Target, a DUF1667 domain-containing protein: MTAADERELICISCPVGCPLSVTVEGGEVVAVRGNKCPKGITYAKAEILDPRRILTTTVRIRGGLLPQLPVRTRQAIPKSLLAKGMEALSRYEVDAPVRIGDVLISDFLGTGVDVIASRSIDCAG

Starting antibody Fv, with VH and VL each numbered sequentially: VH: QITLKESGPTLVKPTQTLTLTCSFSGFSLSTSGESVGWIRQPPGKALEWLALIRWDDKKYHTTSLKTRLTISKDTSKNQVVLTMTNMDPVDTATYYCARLNSEILEGQGAFDIWGQGTTVTVSS VL: ELVLTQPPSVSAAPGQKVTISCSGSSSKDGFFIASWYQQLPGTAPKLLIYDDDKRLSGIPDRFSGSKSGTSATLGITGLQTGDEADYYCGTQDVYKPVWVFGGGTELTVL

Predicted structure:
Amino acid sequence: MTAADERELICISCPVGCPLSVTVEGGEVVAVRGNKCPKGITYAKAEILDPRRILTTTVRIRGGLLPQLPVRTRQAIPKSLLAKGMEALSRYEVDAPVRIGDVLISDFLGTGVDVIASRSIDCAG
Amino acid sequence: QITLKESGPTLVKPTQTLTLTCSFSGFSLSTSGESVGWIRQPPGKALEWLALIRWDDKKYHTTSLKTRLTISKDTSKNQVVLTMTNMDPVDTATYYCARLNSEILEGQGAFDIWGQGTTVTVSS
Amino acid sequence: ELVLTQPPSVSAAPGQKVTISCSGSSSKDGFFIASWYQQLPGTAPKLLIYDDDKRLSGIPDRFSGSKSGTSATLGITGLQTGDEADYYCGTQDVYKPVWVFGGGTELTVL
């Protein structure tokens, strides 16, 4: 018999926030309980198998009206990459001017996801 | 079992265009996270990455050779093609294609499976 | 533009431990995520280590990787004559979607 692993989640696919009980066997989701609609099943599978998060932070900006530029990943990236992503961006620097939505880094960490500016910052002076 | 094999001419004259084909099996470039890259190695020298094409058709090229390189894929044939214009004797090297997968391997992925390589000599 | 620097050669006797370094540098920063490749004479490169310290399935545990910011290290313990090869570090530049390799390190087993 293959041992099963039980996980507890809160579904965020709707305002109800259904508490879910998820059974994982052999790296697959084999059962989901507590969902009130099919979205709970979809959410549980995504969160267990491939958790992803938007990375948001600031980077250094030279010659701007402000010394720090807010940035974010355009889409969610694997949660396991967040720490390395934060370390990489803590070392990154751009030159003013920058406009909101500008692509600063393409294909960040091999994810196929870009890092973009969350704010426009004009040149100082 | 995943395999890649390089094919193309072994001798090219200066100024000609080199076209290399990577034929692979055991995976598809329609599958999320799959990529194929080209790496060359001049005799007795280090590896040099040339280009990469992703399953979503994004393409990347080494900066120094960007204007000379074109990479494309034919997903139905499981082939990737590299074209390099204006060949010069310094381009004499063994050319490898290799698979990169960024969803099976954690992090940014790595070139985990390589072809055997094909040696291209550029000479008059 | 990221450059990965490796010593050109290292040597050690059978049964000993050897380490091979890889240092990243660029005009902005030298941070990178390391992968390590072994190239036996006359063969294609073979992946050993990815994501700084993760060993590819099937690679013996006497191969290990470690990483601190801009410096990566490949460690080989219980050195065997069959380990005599060239070793390369490689990465996708974190700030540009290009791959780079180090200059390679020739390991001689005496």

All structures and outcomes here are computed, not measured, with each effect judged by comparing predicted interfaces.

## Mutant 1

Problem: The starting design is the first reference, and its CDR-H3 residue Gly109 has no steady target contact. What does VH Gly109→Tyr do?

Solution: Predicted binding is about unchanged. The tyrosine only grazes target Gly110, probably burying too little surface to matter.

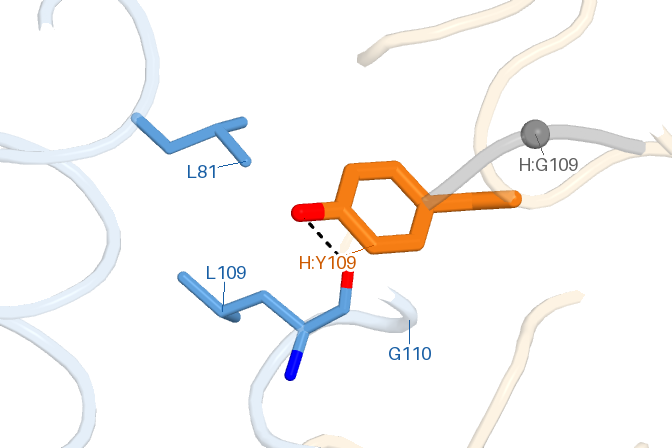
VH Gly109→Tyr near target Leu109 and Gly110, with the old residue gray, the new orange and the target blue. Dashes in these pictures mark polar contacts in a single prediction; a bond that most other predictions lack is treated as absent in the text.

## Mutant 2

Problem: VH Tyr60 (CDR-H2) rests against target Asp107. VL Tyr95 (CDR-L3) contacts target Tyr92 and Ile105 and hydrogen-bonds to the Ala88 backbone. What follows from VH Tyr60→Ile with VL Tyr95→Arg?

Solution: The pair is a predicted loss. The binder cannot be placed reliably, so no new contacts explain it. Losing either aromatic ring could contribute.

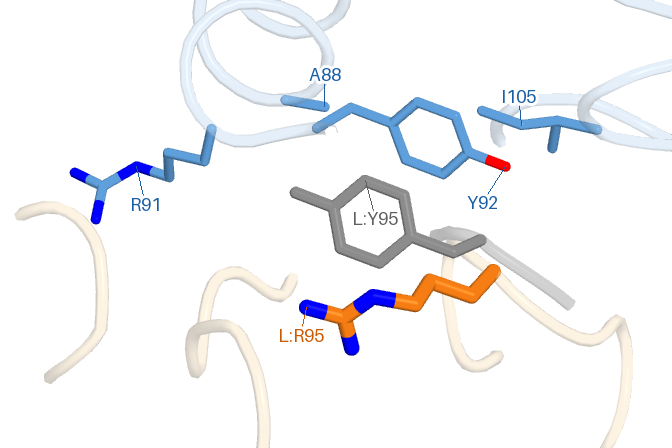
VL Tyr95→Arg with target Ala88, Arg91, Tyr92 and Ile105.

## Mutant 3

Problem: What if VL Tyr95→Glu alone replaces the tyrosine that meets target Ala88, Tyr92 and Ile105?

Solution: The calculation shows no clear preference. Glutamate loses the hydrogen bond and only brushes target Tyr92 and Ile105, suggesting that the tyrosine matters less than its contacts imply.

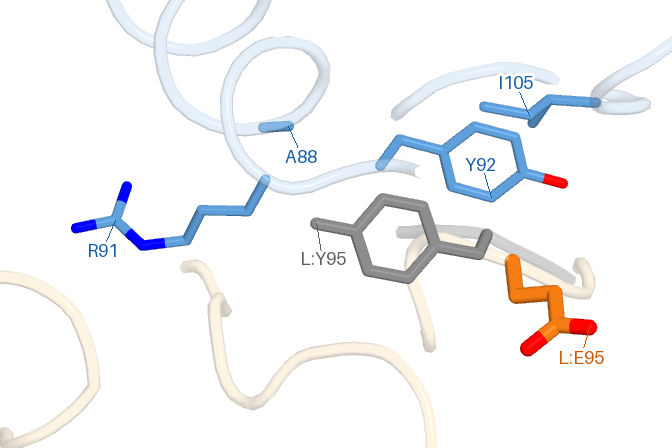
VL Tyr95→Glu with target Ala88, Tyr92 and Ile105.

## Mutant 4

Problem: How does VH Tyr60→Met with VL Tyr95→His fare, replacing the rings beside target Asp107 and Tyr92, respectively?

Solution: It is predicted to bind more weakly, and its pose is uncertain. Since VL position 95 tolerates glutamate, suspicion falls on losing VH Tyr60, though that change is not isolated.

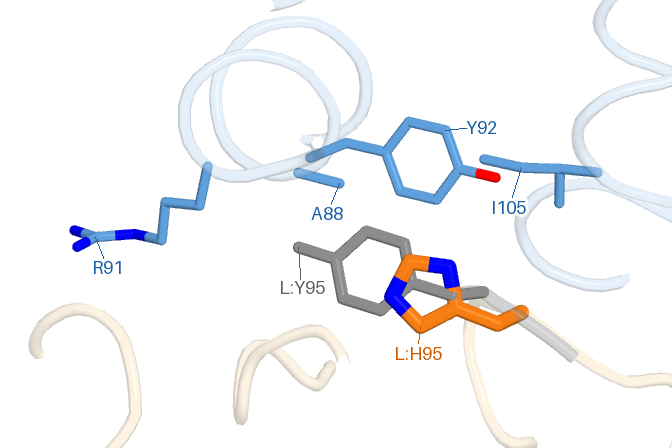
VL Tyr95→His with target Ala88, Tyr92 and Ile105.

## Mutant 5

Problem: VH Gln108 (CDR-H3) skims target Leu109 and Gly110, while VL Trp99 (CDR-L3) makes no consistent contact. What do VH Gln108→Arg and VL Trp99→Lys do?

Solution: They give a predicted gain, and this mutant becomes the reference. VH Arg108 lies against target Pro78 and hydrogen-bonds to Ser80, while VL Lys99 finds no steady partner. VL Val94 gains a backbone hydrogen bond to target Leu109, although VL Asp51 loses its salt bridge to target Lys84. Arginine's reach and polar tip may help, but neither change can be credited alone.

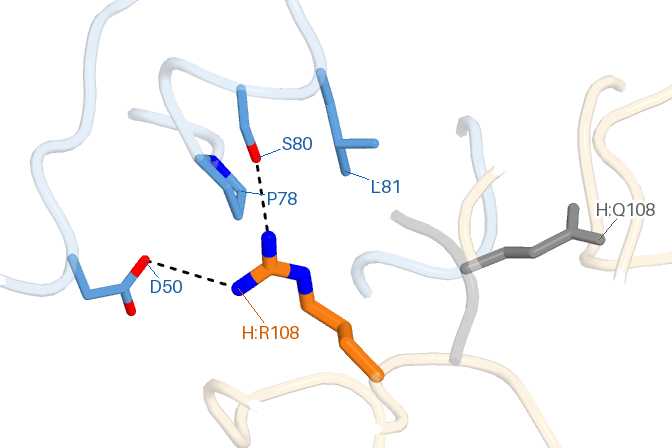
VH Gln108→Arg with target Pro78 and Ser80, the old binder overlaid on the new pose.

## Mutant 6

Problem: VH Glu103 (CDR-H3) lightly touches target Arg52, and VL Asp52 (CDR-L2) sits against target Lys84. What about VH Glu103→Trp with VL Asp52→Tyr?

Solution: The calculation disfavors them. Tryptophan packs against target Arg52 and Pro78, but tyrosine makes no lasting contact. Removing two acids near positive target residues plausibly costs more than the packing returns.

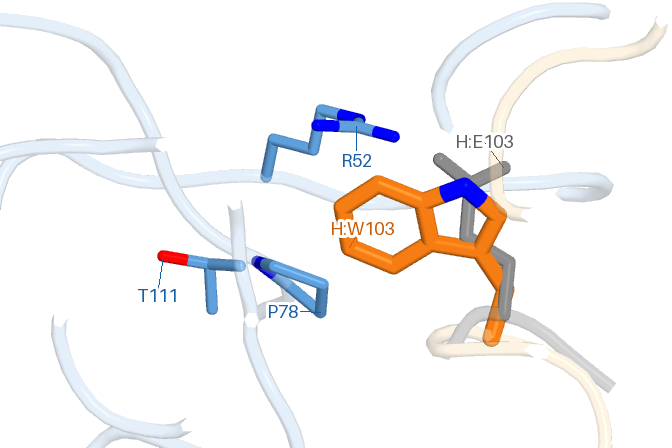
VH Glu103→Trp with target Arg52 and Pro78, the old binder overlaid on the new pose.

## Mutant 7

Problem: VL Asp29 (CDR-L1) forms a salt bridge with target Arg91, and VL Val94 (CDR-L3) bonds backbone to backbone with target Leu109. What comes of VL Asp29→Ser plus VL Val94→Ile?

Solution: The pair is computed to be neutral. Serine still touches target Arg91, without the salt bridge, and isoleucine meets target Ala88. New packing may offset the lost polar contacts.

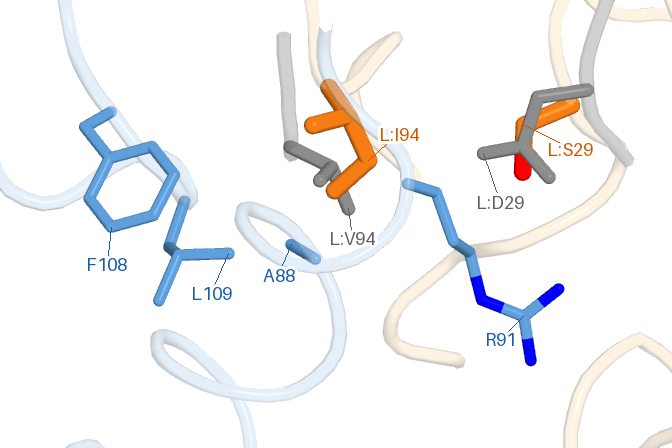
VL Val94→Ile and Asp29→Ser with target Ala88, Arg91 and Leu109.

## Mutant 8

Problem: In CDR-H3, Ser102 contacts target Thr111, and Leu105 contacts target Leu49 and Asp50. How do VH Ser102→His and VH Leu105→Tyr fare?

Solution: Neither gain nor loss is predicted. Histidine hydrogen-bonds to the backbone of target Gly110, and tyrosine keeps leucine's partners. VL Asp51 loses its backbone hydrogen bond to target Lys84, perhaps an even trade.

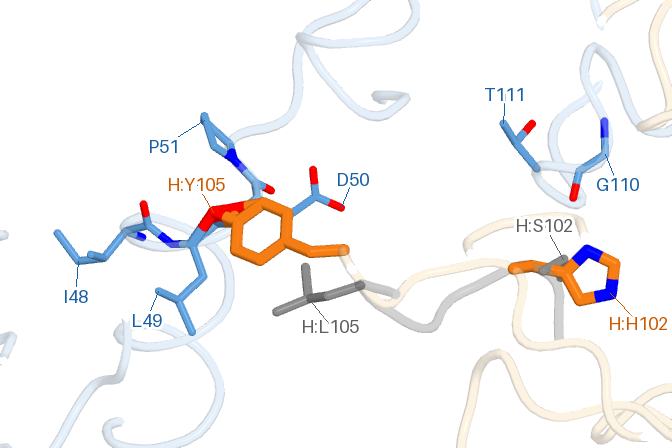
VH Leu105→Tyr and Ser102→His with target Leu49, Asp50, Gly110 and Thr111.

## Mutant 9

Problem: VH Gly109 still lacks a steady partner. What does VH Gly109→Tyr do in the current reference?

Solution: Predicted binding again stays level. The ring now lies against target Leu81, Gly110 and Thr111, but the hydrogen bonds from VH Arg108 to target Ser80 and from VL Val94 to target Leu109 disappear, possibly cancelling the benefit.

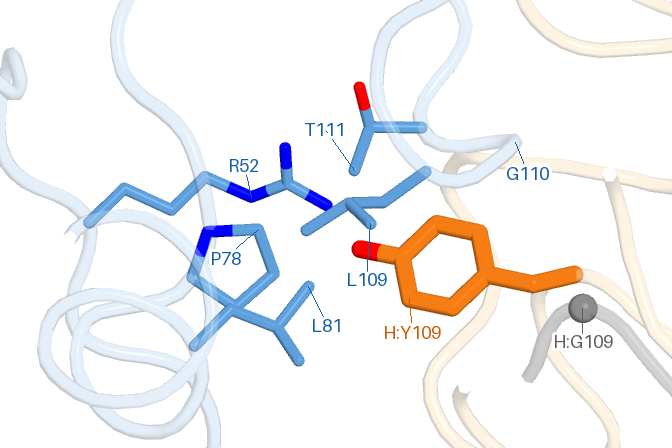
VH Gly109→Tyr with target Leu81, Gly110 and Thr111.

## Mutant 10

Problem: VL Phe31 (CDR-L1) covers target helix residues Glu87, Ala88 and Arg91, while VL Val94 bonds to the backbone of target Leu109. What results from VL Phe31→Ile with VL Val94→Leu?

Solution: The combination is computed to be unfavorable. Isoleucine retains only target Glu87, and leucine packs against target Leu109 without the backbone bond. Framework residue VL Lys67 also nears target Lys84. Reduced helix contact, the lost bond and charge repulsion could each contribute.

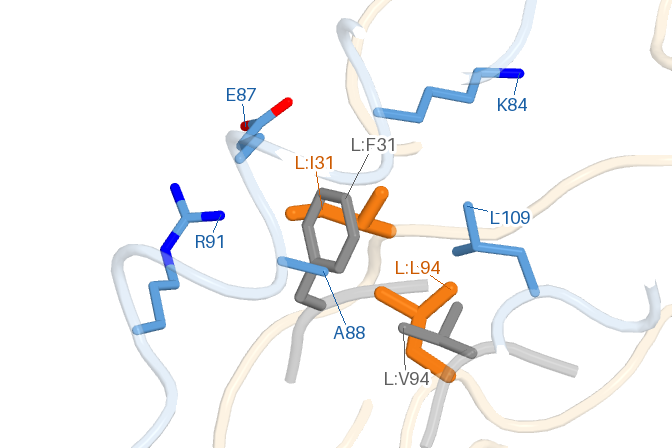
VL Val94→Leu and Phe31→Ile with target Glu87, Ala88, Arg91 and Leu109.

## Mutant 11

Problem: VH Arg108 engages target Pro78 and Ser80, and VL Val94 engages target Leu109. What is the effect of VH Arg108→Pro with VL Val94→Ile?

Solution: The calculation finds little difference. Proline settles against target Leu109, and isoleucine makes only glancing contacts. VH Glu103 gains a salt bridge to target Arg52, and VH Tyr60 returns to target Asp107. Such contacts can apparently stand in for the arginine's.

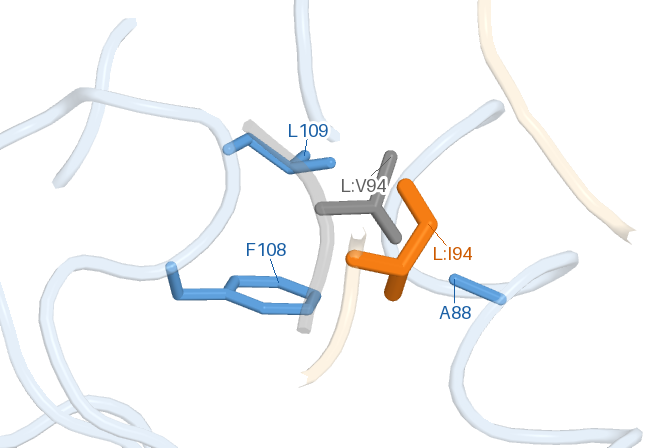
VL Val94→Ile with target Ala88, Phe108 and Leu109.

## Mutant 12

Problem: What happens when VL Phe31→Ala removes the ring lying on target Glu87, Ala88 and Arg91?

Solution: The mutant is predicted to bind far more tightly and becomes the reference. The pose shifts, with alanine against target Lys84 and Ala88. The VL Phe32 backbone hydrogen-bonds to target Lys84, VL Lys28 meets target Arg91, and VH Lys58 forms a salt bridge with target Asp114. Some bonds go, including VH Arg108's to target Ser80. A very small side chain probably lets the loop seat against the helix in a way that phenylalanine and branched isoleucine do not.

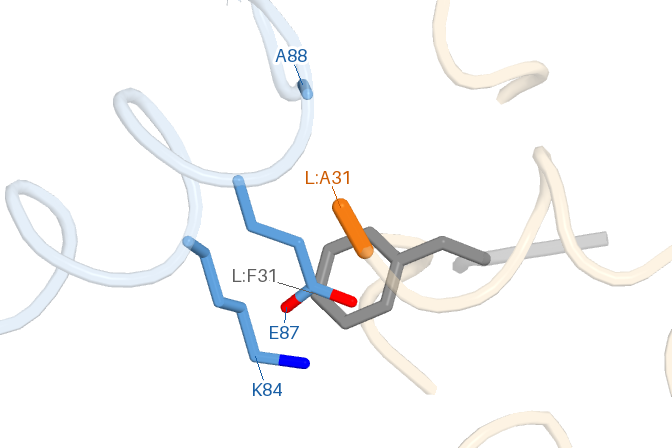
VL Phe31→Ala with target Lys84, Glu87 and Ala88, the old binder overlaid on the new pose.

## Mutant 13

Problem: VL Gly30 (CDR-L1) grazes target Lys84 and Glu87, while VL Tyr95 contacts target Tyr92 and hydrogen-bonds to the Ala88 backbone. What about VL Gly30→Trp with VL Tyr95→Val?

Solution: A large loss is predicted. No dependable pose emerges, so contacts cannot explain it. Tryptophan may crowd the helix or restrict a loop that needs glycine's flexibility, but valine may share the blame.

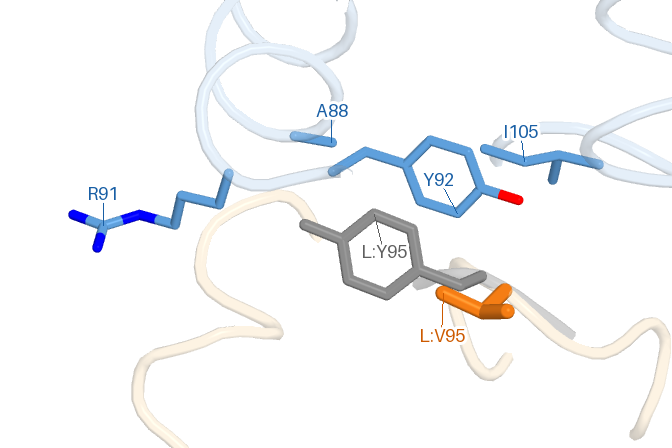
VL Tyr95→Val with target Ala88, Tyr92 and Ile105.

## Mutant 14

Problem: VH Tyr60 now just brushes target Ser106 and Asp107, and VL Phe32 (CDR-L1) bonds through its backbone to target Lys84. How do VH Tyr60→Leu and VL Phe32→Ser fare?

Solution: They are strongly disfavored by the calculation. Leucine still grazes target Asp107 and serine keeps the backbone bond, though VL Lys28 leaves target Arg91. These small differences hardly explain the loss. Either ring may support the binder's own loop structure.

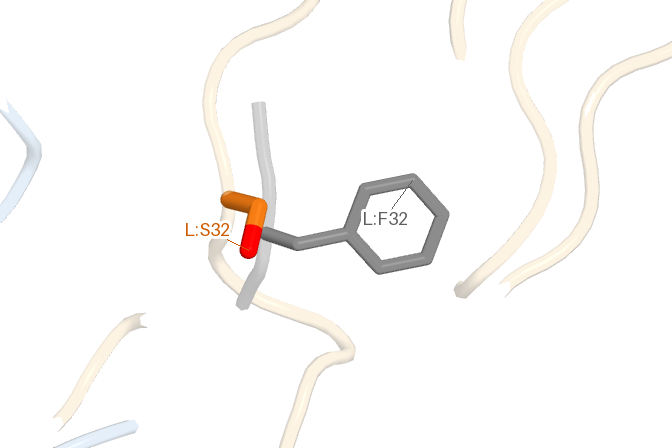
VL Phe32→Ser, with no target residue near enough to draw.

## Mutant 15

Problem: VH Ser102 rests on target Thr111, and VL Val94 skims target Ala88, Ile105 and Phe108. What do VH Ser102→Met and VL Val94→Leu do?

Solution: Computed binding is much the same. Methionine stays on target Thr111, and leucine lightly touches target Ile105, Phe108 and Leu109. The added bulk seems to find little more to grip.

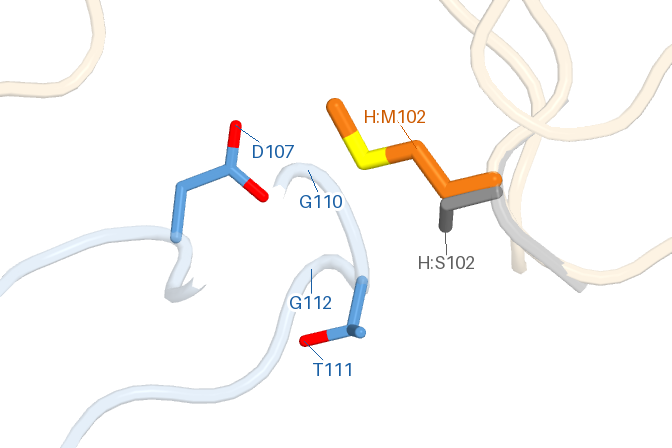
VH Ser102→Met with target Gly110, Thr111 and Gly112.

## What the predictions favor

The best design is mutant 12, carrying VH Gln108→Arg, VL Trp99→Lys and VL Phe31→Ala. It is a large predicted gain over the start, with an interface modelled at moderate confidence.

Final sequence: VH: QITLKESGPTLVKPTQTLTLTCSFSGFSLSTSGESVGWIRQPPGKALEWLALIRWDDKKYHTTSLKTRLTISKDTSKNQVVLTMTNMDPVDTATYYCARLNSEILEGRGAFDIWGQGTTVTVSS VL: ELVLTQPPSVSAAPGQKVTISCSGSSSKDGAFIASWYQQLPGTAPKLLIYDDDKRLSGIPDRFSGSKSGTSATLGITGLQTGDEADYYCGTQDVYKPVKVFGGGTELTVL

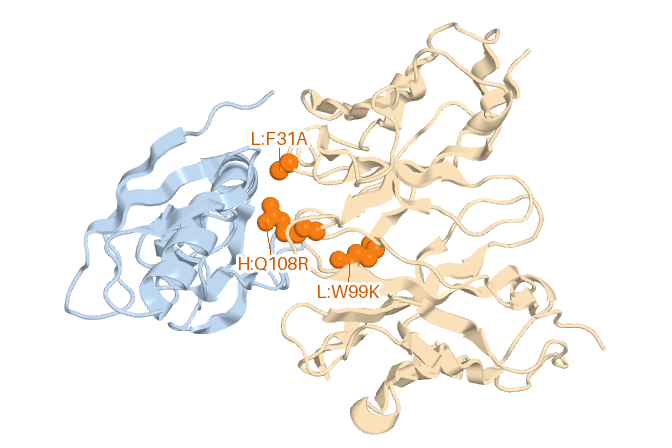
The final complex, with the target pale blue, the binder pale orange and the changed side chains as orange spheres.

Along the target helix from Lys84 to Arg91, the predictions favor a small side chain, alanine, at VL 31, the only gain traced to a single change. Nearby, the VL Phe32 backbone, nonpolar VL Ile33 and acidic VL Asp52 surround target Lys84.

On the target's loops, the favored design pairs positive side chains with aspartates: VH Lys58 with target Asp114, VH Arg108 with target Asp50, and VL Lys99 with target Asp107. None of these bridges is tested alone, and proline at VH 108 is tolerated in an earlier pair. Larger side chains at VH 102, 105 and 109 or VL 94 bring no predicted gain.

The predictions also favor keeping aromatic VH Tyr60 and VL Phe32, flexible VL Gly30, and acidic VH Glu103 and VL Asp52, although each warning rests on paired changes. VL Tyr95 tolerates glutamate in the starting design, but its other replacements all occur in disfavored pairs. Adding bulk merely to make more contacts is best avoided, especially where it removes an acid facing a positive target residue.